# Designing a minibinder against a DUF402 domain-containing protein

A tryptophan on a beta strand, in the company of arginines, lysines and a few acidic residues, marks the binding site on this target, a DUF402 domain-containing protein from the Terrabacteria group.

Target sequence: MELQENQYVYIQSYKHDGSLHRTWAMGYVLEANEKRIVAVTNRTLVSESDGRKWVTREPAICFFYPDKWYNVICMIRKTGIHYYCNLASPSIYDGEAIKNIDYDLDVKVSPTGKTMLLDEDEYEQHAREMAYSKALDRAIHKGLDRLMVDIRLRNSPFEHHEINALYERYLACMELEKKQ

Starting binder, 94 residues: MSEKERWIQKALESEDFFIDLQPELFTKNNKLSEEEAKKYDKLLDKVDAAIDKAEEDFTEENRKKVIEAFQELIDYAKKFSDLPLDERIEPLKQ

Predicted structure:
Amino acid sequence: MELQENQYVYIQSYKHDGSLHRTWAMGYVLEANEKRIVAVTNRTLVSESDGRKWVTREPAICFFYPDKWYNVICMIRKTGIHYYCNLASPSIYDGEAIKNIDYDLDVKVSPTGKTMLLDEDEYEQHAREMAYSKALDRAIHKGLDRLMVDIRLRNSPFEHHEINALYERYLACMELEKKQ
Amino acid sequence: MSEKERWIQKALESEDFFIDLQPELFTKNNKLSEEEAKKYDKLLDKVDAAIDKAEEDFTEENRKKVIEAFQELIDYAKKFSDLPLDERIEPLKQ
């Protein structure tokens, strides 16, 4: 079954060795097409690889791509929009969940555009332990290069008007849901 | 930007740091149990509520309550982090 707008979906992130990294139960789907999936988490239950659970604090608009080696979590805070970008395999929907493989590297973007690359040491450790191939390493770093270009140029989703419009649409959908 | 707006903005930026610190301690470093993460989250709620109160009614008393709420969170967070957490609220003390 194809993923539809206005449904809830599980989101599952894996490690290269096939183990489960993190799960979200669930995201509300705003868009689902051949180019991307856009889902909102809000007060969403997260399960970690060790079984510990927590609930998300802020609304987050999440972007998943079938052809990009990153995904983007856009957190809505009082200070503005904060981006948390994961270097990961392209995402798929398998009829049950949105799935990708996390590749350790993360990029944070502040509301003013300050950008930080995180977890390079973790990447190096996992690349050794899980034997990332040369081709995989190149794909991940090409993904990082593309991500940094998209951030600098403010290509989608790094344009705040788009995020605000999606959040307003989410709120409208939630208002309609309450009336049902 | 007014003195109030600058102070509130600084408080919100400090709160953002501690909001981001929680998943670092819980997820990446695995330093927090579920119960410790819940207590951290409650302490963040106290900070958030204090900031809202100071924005609504910008008095010296309410600004002091923001600093006190942050200090309670910092004192707890120091059990799990070696970062220089006190520095994050220095701008609020003028």
């Amino acid at each position: 079954m194809e993923l539809q707008e206005n449904q809830y979906v599980y989101i599952q992130s894996y490690k290269h060795d096939g183990s489960l990294h993190r799960t979200w139960a669930m995201g509300y789907v705003l868009e689902a097409n051949e180019k991307r999936i856009v889902a909102v988490t809000n007060r969403t239950l997260v399960s970690e690889s060790d079984g510990r659970k927590w609930v998300t604090r802020e609304p987050a608009i999440c972007f998943f791509y079938p052809d990009k080696w990153y995904n983007v979590i856009c957190m809505i805070r009082k200070t503005g929009i904060h981006y948390y970008c994961n270097l990961a395999s392209p995402s798929i929907y398998d009829g049950e969940a949105i799935k990708n493989i996390d590749y350790d590297l993360d990029v944070k973007v502040s509301p003013t555009g300050k950008t930080m690359l995180l977890d390079e040491d973790e990447y190096e450790q996992h690349a050794r332990e899980m034997a990332y191939s040369k081709a995989l390493d190149r794909a991940i770093h090409k993904g990082l290069d593309r991500l940094m270009v998209d951030i600098r140029l403010r290509n989608s989703p790094f344009e705040h008007h788009e995020i605000n419009a999606l959040y307003e649409r989410y709120l409208a959908c939630m208002e309609l849901e309450k009336k049902q | 930007m007014s003195e109030k707006e600058r102070w509130i903005q600084k408080a919100l930026e400090s709160e953002d740091f501690f909001i981001d610190l929680q998943p670092e301690l819980f997820t990446k470093n695995n330093k927090l149990s579920e119960e410790e993460a819940k207590k951290y989250d409650k302490l963040l709620d106290k900070v958030d509520a204090a900031i809202d109160k100071a924005e609504e009614d910008f008095t010296e008393e309410n600004r002091k309550k923001v600093i006190e709420a942050f200090q309670e969170l910092i004192d707890y967070a120091k059990k799990f982090s070696d970062l220089p957490l006190d520095e994050r609220i220095e701008p609020l003390k003028q």

All structures and binding effects here come from computational prediction, not from experiments. Each mutant is built on the best design so far, called the incumbent, and compared with it. Residues belong to the binder unless marked as the target's.

## 1. D41N + L44F

On helix 2, D41 forms a salt bridge with target R57, and L44 rests against the same arginine. Suppose D41N + L44F is introduced. What happens to binding?

Result: It is predicted to weaken, so the incumbent stays. N41 hydrogen-bonds to target R57 and F44 still lies against it, while T27 loses contact with target E48. The bulkier ring may fit less well, but the replacements are not tested separately.

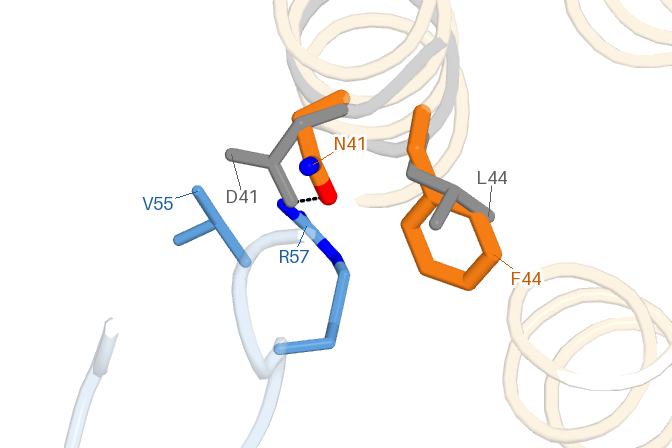
D41N + L44F near target V55 and R57, with the old binder laid onto the new pose, old side chains gray, new ones orange and target residues blue. Here and below, any dashes link polar atoms that lie close in one sampled model; the text counts only contacts that most of the models share.

## 2. D16E + D20N + D41S

On helix 1, D16 pairs with target R77 and hydrogen-bonds to target T79 and H82, while D20 bridges to target R77 and K108. D41 pairs with target R57. Is predicted binding diminished in D16E + D20N + D41S?

Result: Yes, severely. The model cannot place this mutant reliably, so its contacts are unknown. Lengthening one aspartate and neutralizing the others probably spoils the match to this basic surface.

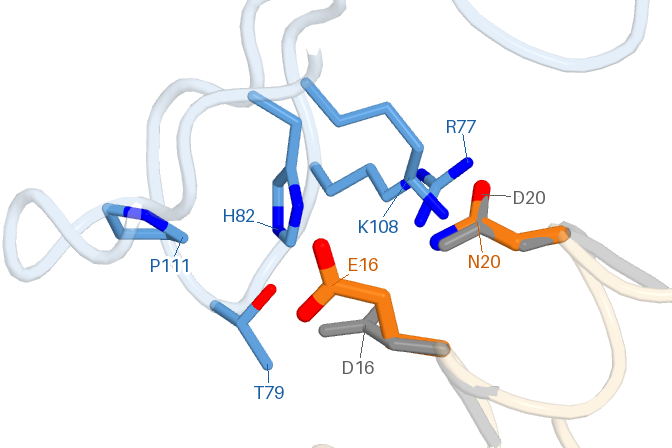
D16E + D20N near target R77, T79, H82 and K108, with the mutant laid onto the incumbent's pose.

## 3. Q9F + E34Q + K64Q

Q9 on helix 1 grazes target T79. E34 on helix 2 touches target R52 and hydrogen-bonds to the backbone of target K53, while K64 on helix 3 makes no lasting contact. Is Q9F + E34Q + K64Q a gain, a loss or neutral for binding?

Result: A predicted gain, and all three replacements are carried forward. F9 settles against target T79, Q34 keeps the backbone hydrogen bond but leaves target R52, and Q64 remains unengaged. A ring covering the threonine's methyl group could help, although no replacement can be credited alone.

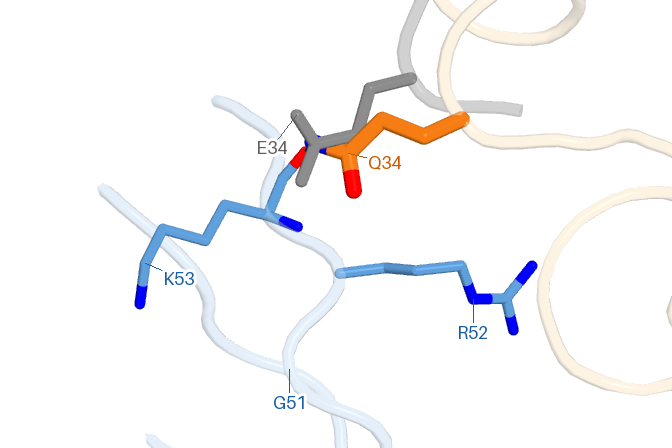
E34Q beside target G51, R52 and K53.

## 4. L12H + A37F

L12 on helix 1 leans on target K78, and A37 on helix 2 has no steady partner. In the model, does L12H + A37F tighten or loosen the complex?

Result: It tightens the modelled complex, and this mutant becomes the incumbent. H12 stays against target K78, and F37 reaches target W54. Elsewhere, P23 meets target W54, E13 meets target T79, and F26 meets target K53. Better burial of the tryptophan's broad ring is a plausible reason, though H12 may also contribute.

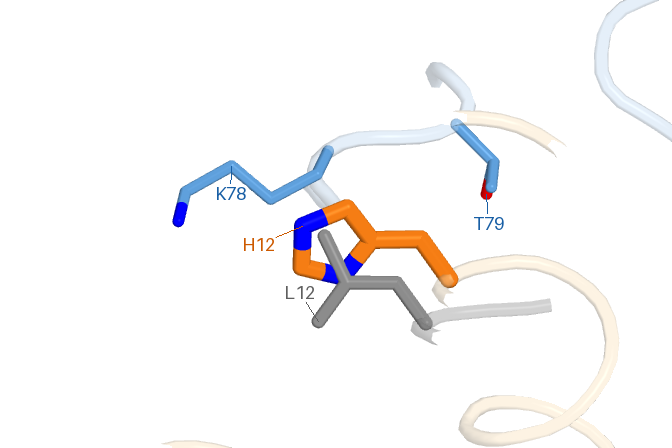
L12H beside target K78 and T79.

## 5. F26M + L32R

F26 on helix 1 lies against target R52, K53 and W54, with a backbone hydrogen bond to that arginine. L32, in the following loop, only brushes target R52. What is the binding consequence of F26M + L32R?

Result: Greatly reduced predicted binding. R32 makes a backbone hydrogen bond to target R52, but M26 scarcely reaches that residue, and D16 loses its bond to target H82. Flexible methionine may be a poor substitute for a flat ring, and added positive charge may be unwelcome here.

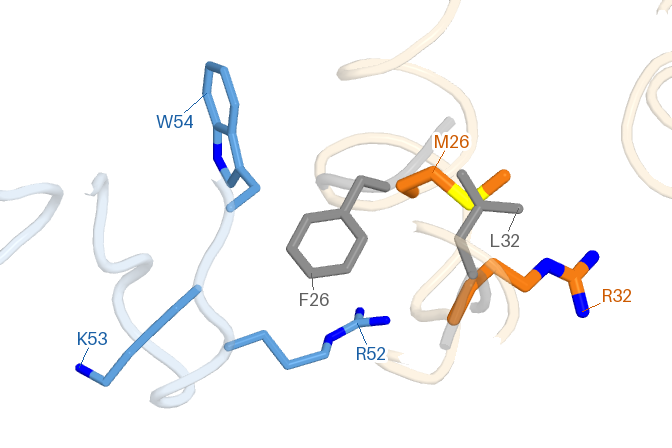
F26M + L32R beside target R52, K53 and W54.

## 6. D20S + F26R

D20 pairs with target R77, and F26 covers target R52, K53 and W54. Suppose the binder receives D20S + F26R. How does binding respond?

Result: It is expected to weaken sharply, and no dependable bound arrangement emerges. Serine gives up the negative charge, while arginine brings a positive one toward basic target residues. Either could be damaging.

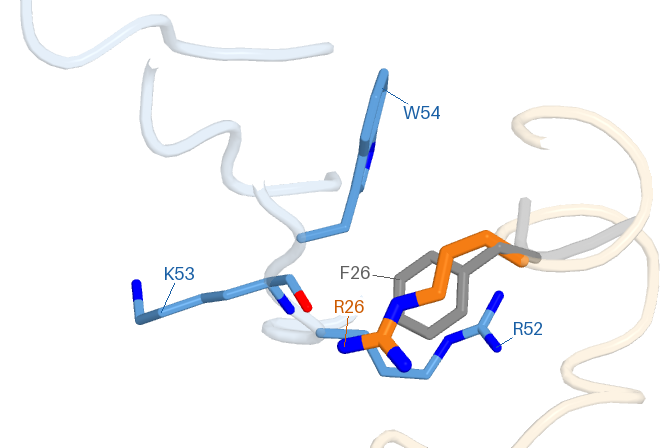
F26R near target R52, K53 and W54, with the mutant laid onto the incumbent's pose.

## 7. F26L + L32E + Q34E

F26 sits against target R52, K53 and W54, L32 skims target R52, and Q34 bonds to the backbone of target K53. Does F26L + L32E + Q34E diminish predicted binding?

Result: Yes, it does. None of the new residues holds a steady contact, and the binder shifts. Salt bridges from D41 to target R43 and from D48 to target K78 appear without making up the loss. Every mutant lacking F26 fares worse, suggesting that its ring helps seat the binder, though each carries other replacements too.

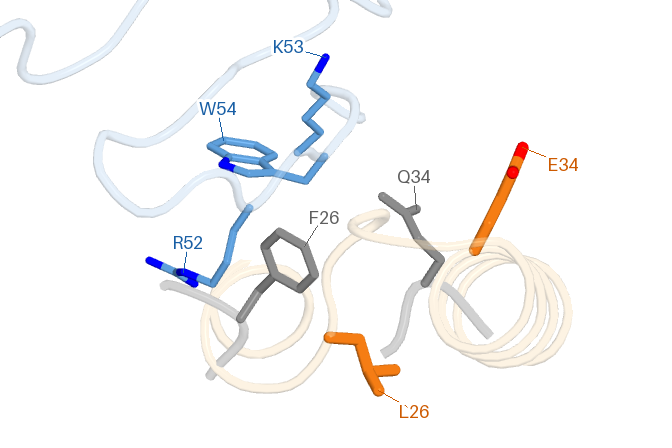
F26L + Q34E with target R52, K53 and W54.

## 8. E13D + D20N + L44F

E13 on helix 1 touches target T79, D20 pairs with target R77, and L44 rests on target R57. Should E13D + D20N + L44F be labelled gain, loss or neutral?

Result: A large predicted loss, with no trustworthy placement of the binder. The same happens in every mutant that neutralizes D20. Since asparagine nearly preserves aspartate's shape, the charge probably matters, although D20 is never replaced alone.

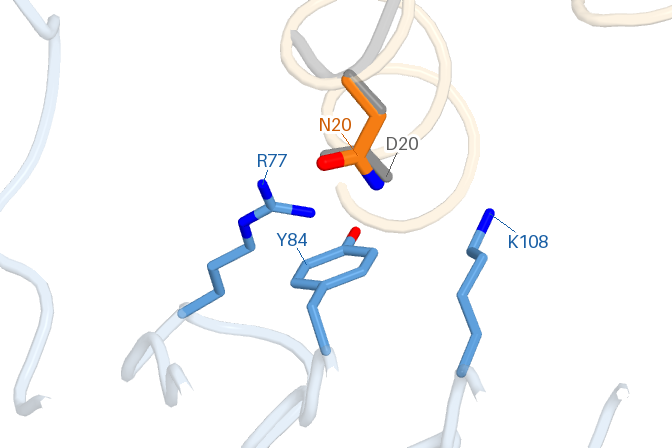
D20N near target R77, Y84 and K108, with the mutant laid onto the incumbent's pose.

## 9. I19S + P23Q

On helix 1, I19 contacts target R57 and P23 contacts target W54. Does I19S + P23Q tighten or loosen the computed complex?

Result: It tightens the computed complex, and both replacements join the incumbent. S19 hydrogen-bonds to target E58, and Q23 stays against target W54. K28 gains a salt bridge to target D106, and D41 a backbone hydrogen bond to target R57. However, F26 leaves target K53, and D16 loses target H82 and sits near the like charge of target E58. The new polar contacts may outweigh these costs, and removing proline may steady the helix.

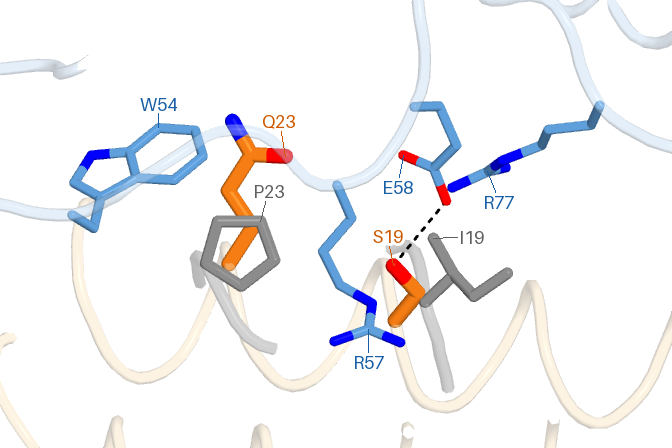
I19S + P23Q with target W54, R57, E58 and R77.

## 10. D41I + D52S

D41 holds target R57 through a salt bridge and a backbone hydrogen bond. Farther along helix 2, D52 pairs with target K78. How would you summarize the effect of D41I + D52S?

Result: Reduced binding is predicted. I41 hardly reaches target R57, S52 has no stable partner, and S19 loses its bond to target E58. Neither new side chain offers a negative charge, and isoleucine's cannot hydrogen-bond, which probably leaves these basic target residues poorly matched.

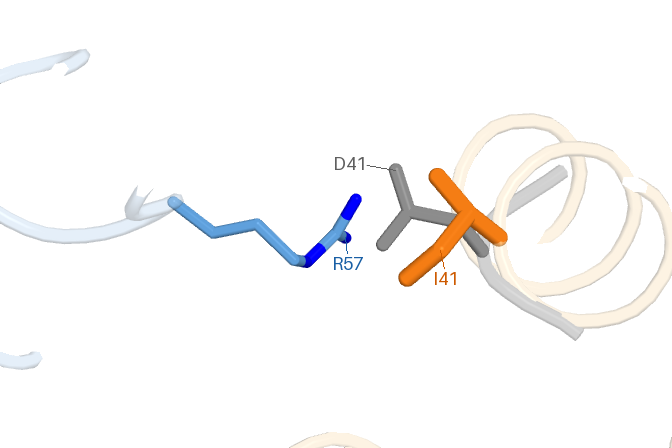
D41I beside target R57.

## 11. H12L + Q34E

H12 lies against target K78, and Q34 bonds to the backbone of target K53. Suppose H12L + Q34E restores the starting residues. What happens to binding?

Result: Little change is predicted, and the incumbent is kept. L12 still contacts target K78, while E34 keeps the backbone bond and touches target R52. Both positions seem to accept either residue, which hints that the gains in mutants 3 and 4 owe more to their other replacements.

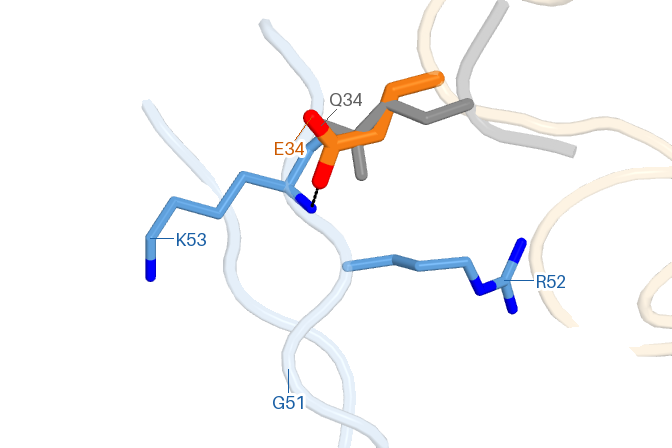
Q34E beside target G51, R52 and K53.

## 12. H12L + D41E

H12 touches target K78, and D41 pairs with target R57. Is modelled binding diminished in H12L + D41E?

Result: Yes, it is diminished. L12 maintains its contact, but E41 only grazes target V55 and R57, and E15 pairs with that arginine instead. Because H12L is tolerated in mutant 11, suspicion falls on D41E: glutamate keeps the charge but may be too long.

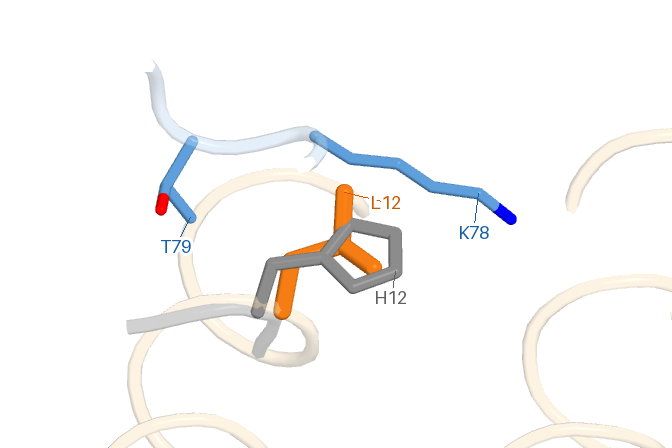
H12L beside target K78 and T79.

## 13. Q23N + D41N

Q23 rests on target W54, and D41 engages target R57. Is Q23N + D41N a gain, a loss or neutral?

Result: About neutral in the prediction, so the incumbent stands. The shorter N23 just brushes target W54, N41 hydrogen-bonds to target R57, and S19 loses target E58. A short polar side chain may matter more than charge at position 41, making L44F the likelier liability in mutant 1, though the backgrounds differ.

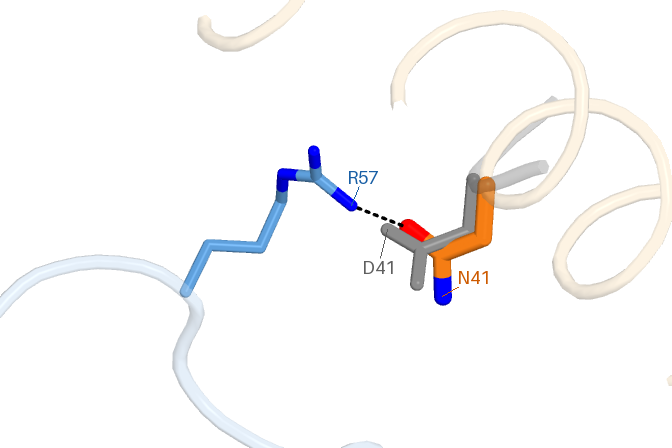
D41N beside target R57.

## 14. Q23W + Q34Y + D52L

Q23 contacts target W54, Q34 bonds to the backbone of target K53, and D52 pairs with target K78. In the model, does Q23W + Q34Y + D52L tighten or loosen the complex?

Result: It loosens the modelled complex greatly. W23 lies against target W54, and Y34 touches target K53 without the hydrogen bond. L52 scarcely meets target K78, and L32 loses its backbone bond to target R52. Added bulk apparently cannot repay the lost polar contacts.

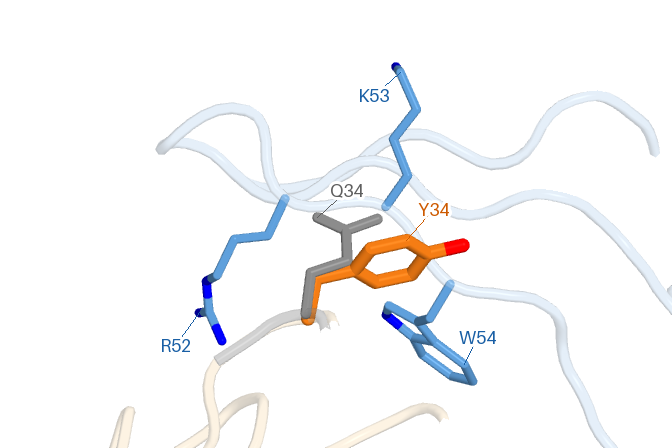
Q34Y beside target R52, K53 and W54.

## 15. H12E + Q34Y

H12 leans on target K78, and Q34 holds the backbone of target K53. What does H12E + Q34Y mean for binding?

Result: Much weaker predicted binding. E12 touches target K78 but forms no salt bridge. Y34 makes only glancing contact with target K53, and K28 loses target D106. Both Q34Y mutants lose the backbone bond and fare badly, which implicates tyrosine without clearing its companions.

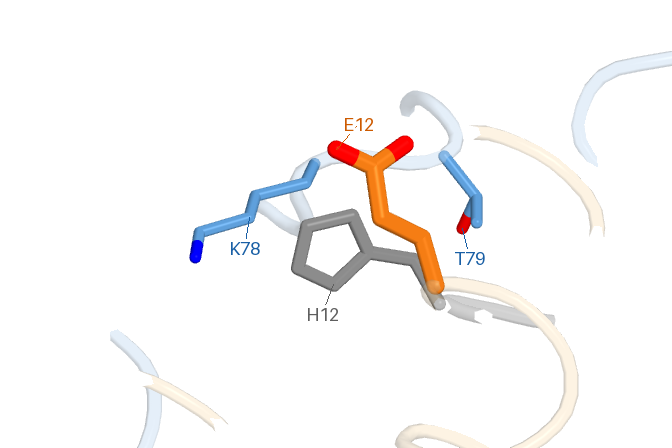
H12E beside target K78 and T79.

## 16. E13D + D16S

E13 skims target T79. D16 pairs with target R77 and hydrogen-bonds to target T79, but lies near acidic target E58. Suppose E13D + D16S is introduced. What becomes of binding?

Result: It is predicted to weaken. D13 remains marginal, S16 touches target R77 without the aspartate's polar bonds, and D52 loses target K78. The bonds made by D16 probably outweigh any repulsion from target E58.

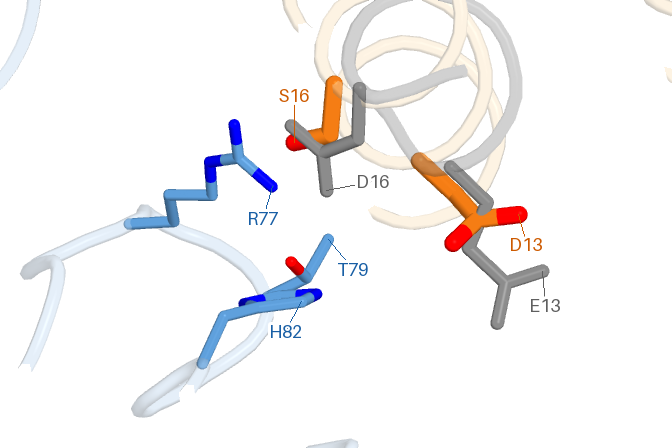
E13D + D16S near target R77, T79 and H82.

## What this target wants from a binder

The best design is mutant 9, which carries Q9F + L12H + I19S + P23Q + E34Q + A37F + K64Q. It is predicted to bind far better than the start, with a confidently modelled interface.

Final sequence: MSEKERWIFKAHESEDFFSDLQQELFTKNNKLSQEEFKKYDKLLDKVDAAIDKAEEDFTEENRQKVIEAFQELIDYAKKFSDLPLDERIEPLKQ

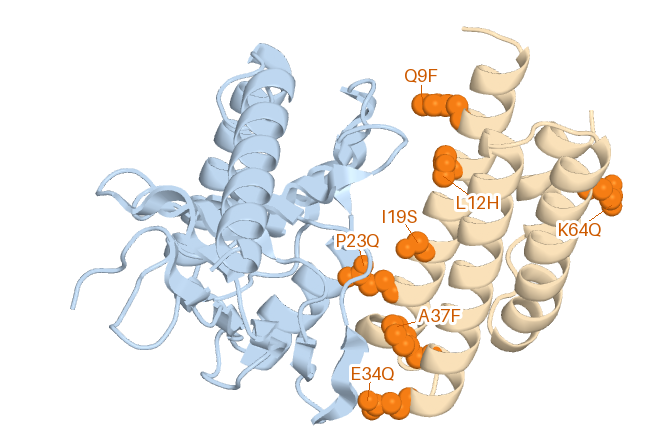
The final complex, with the target pale blue, the binder pale orange and side chains that differ from the start as orange spheres.

The predictions favor short acidic side chains facing the target's basic residues: D16 and D20 at target R77, D41 and D45 at target R57, and D52 at target K78. They also favor aromatic F26 and F37 around target W54, and glutamine or glutamate at position 34 to bond with the backbone of target K53. F9, S19 and Q23 accompany predicted gains, and K28 complements target D106 and D119. Position 12 appears to accept histidine or leucine, and position 41 can tolerate asparagine.

The predictions disfavor neutralizing D20, replacing D16, F26 or D52, and placing tyrosine at 34, glutamate or isoleucine at 41, or phenylalanine at 44. Because every mutant combines replacements, each of these preferences remains an inference.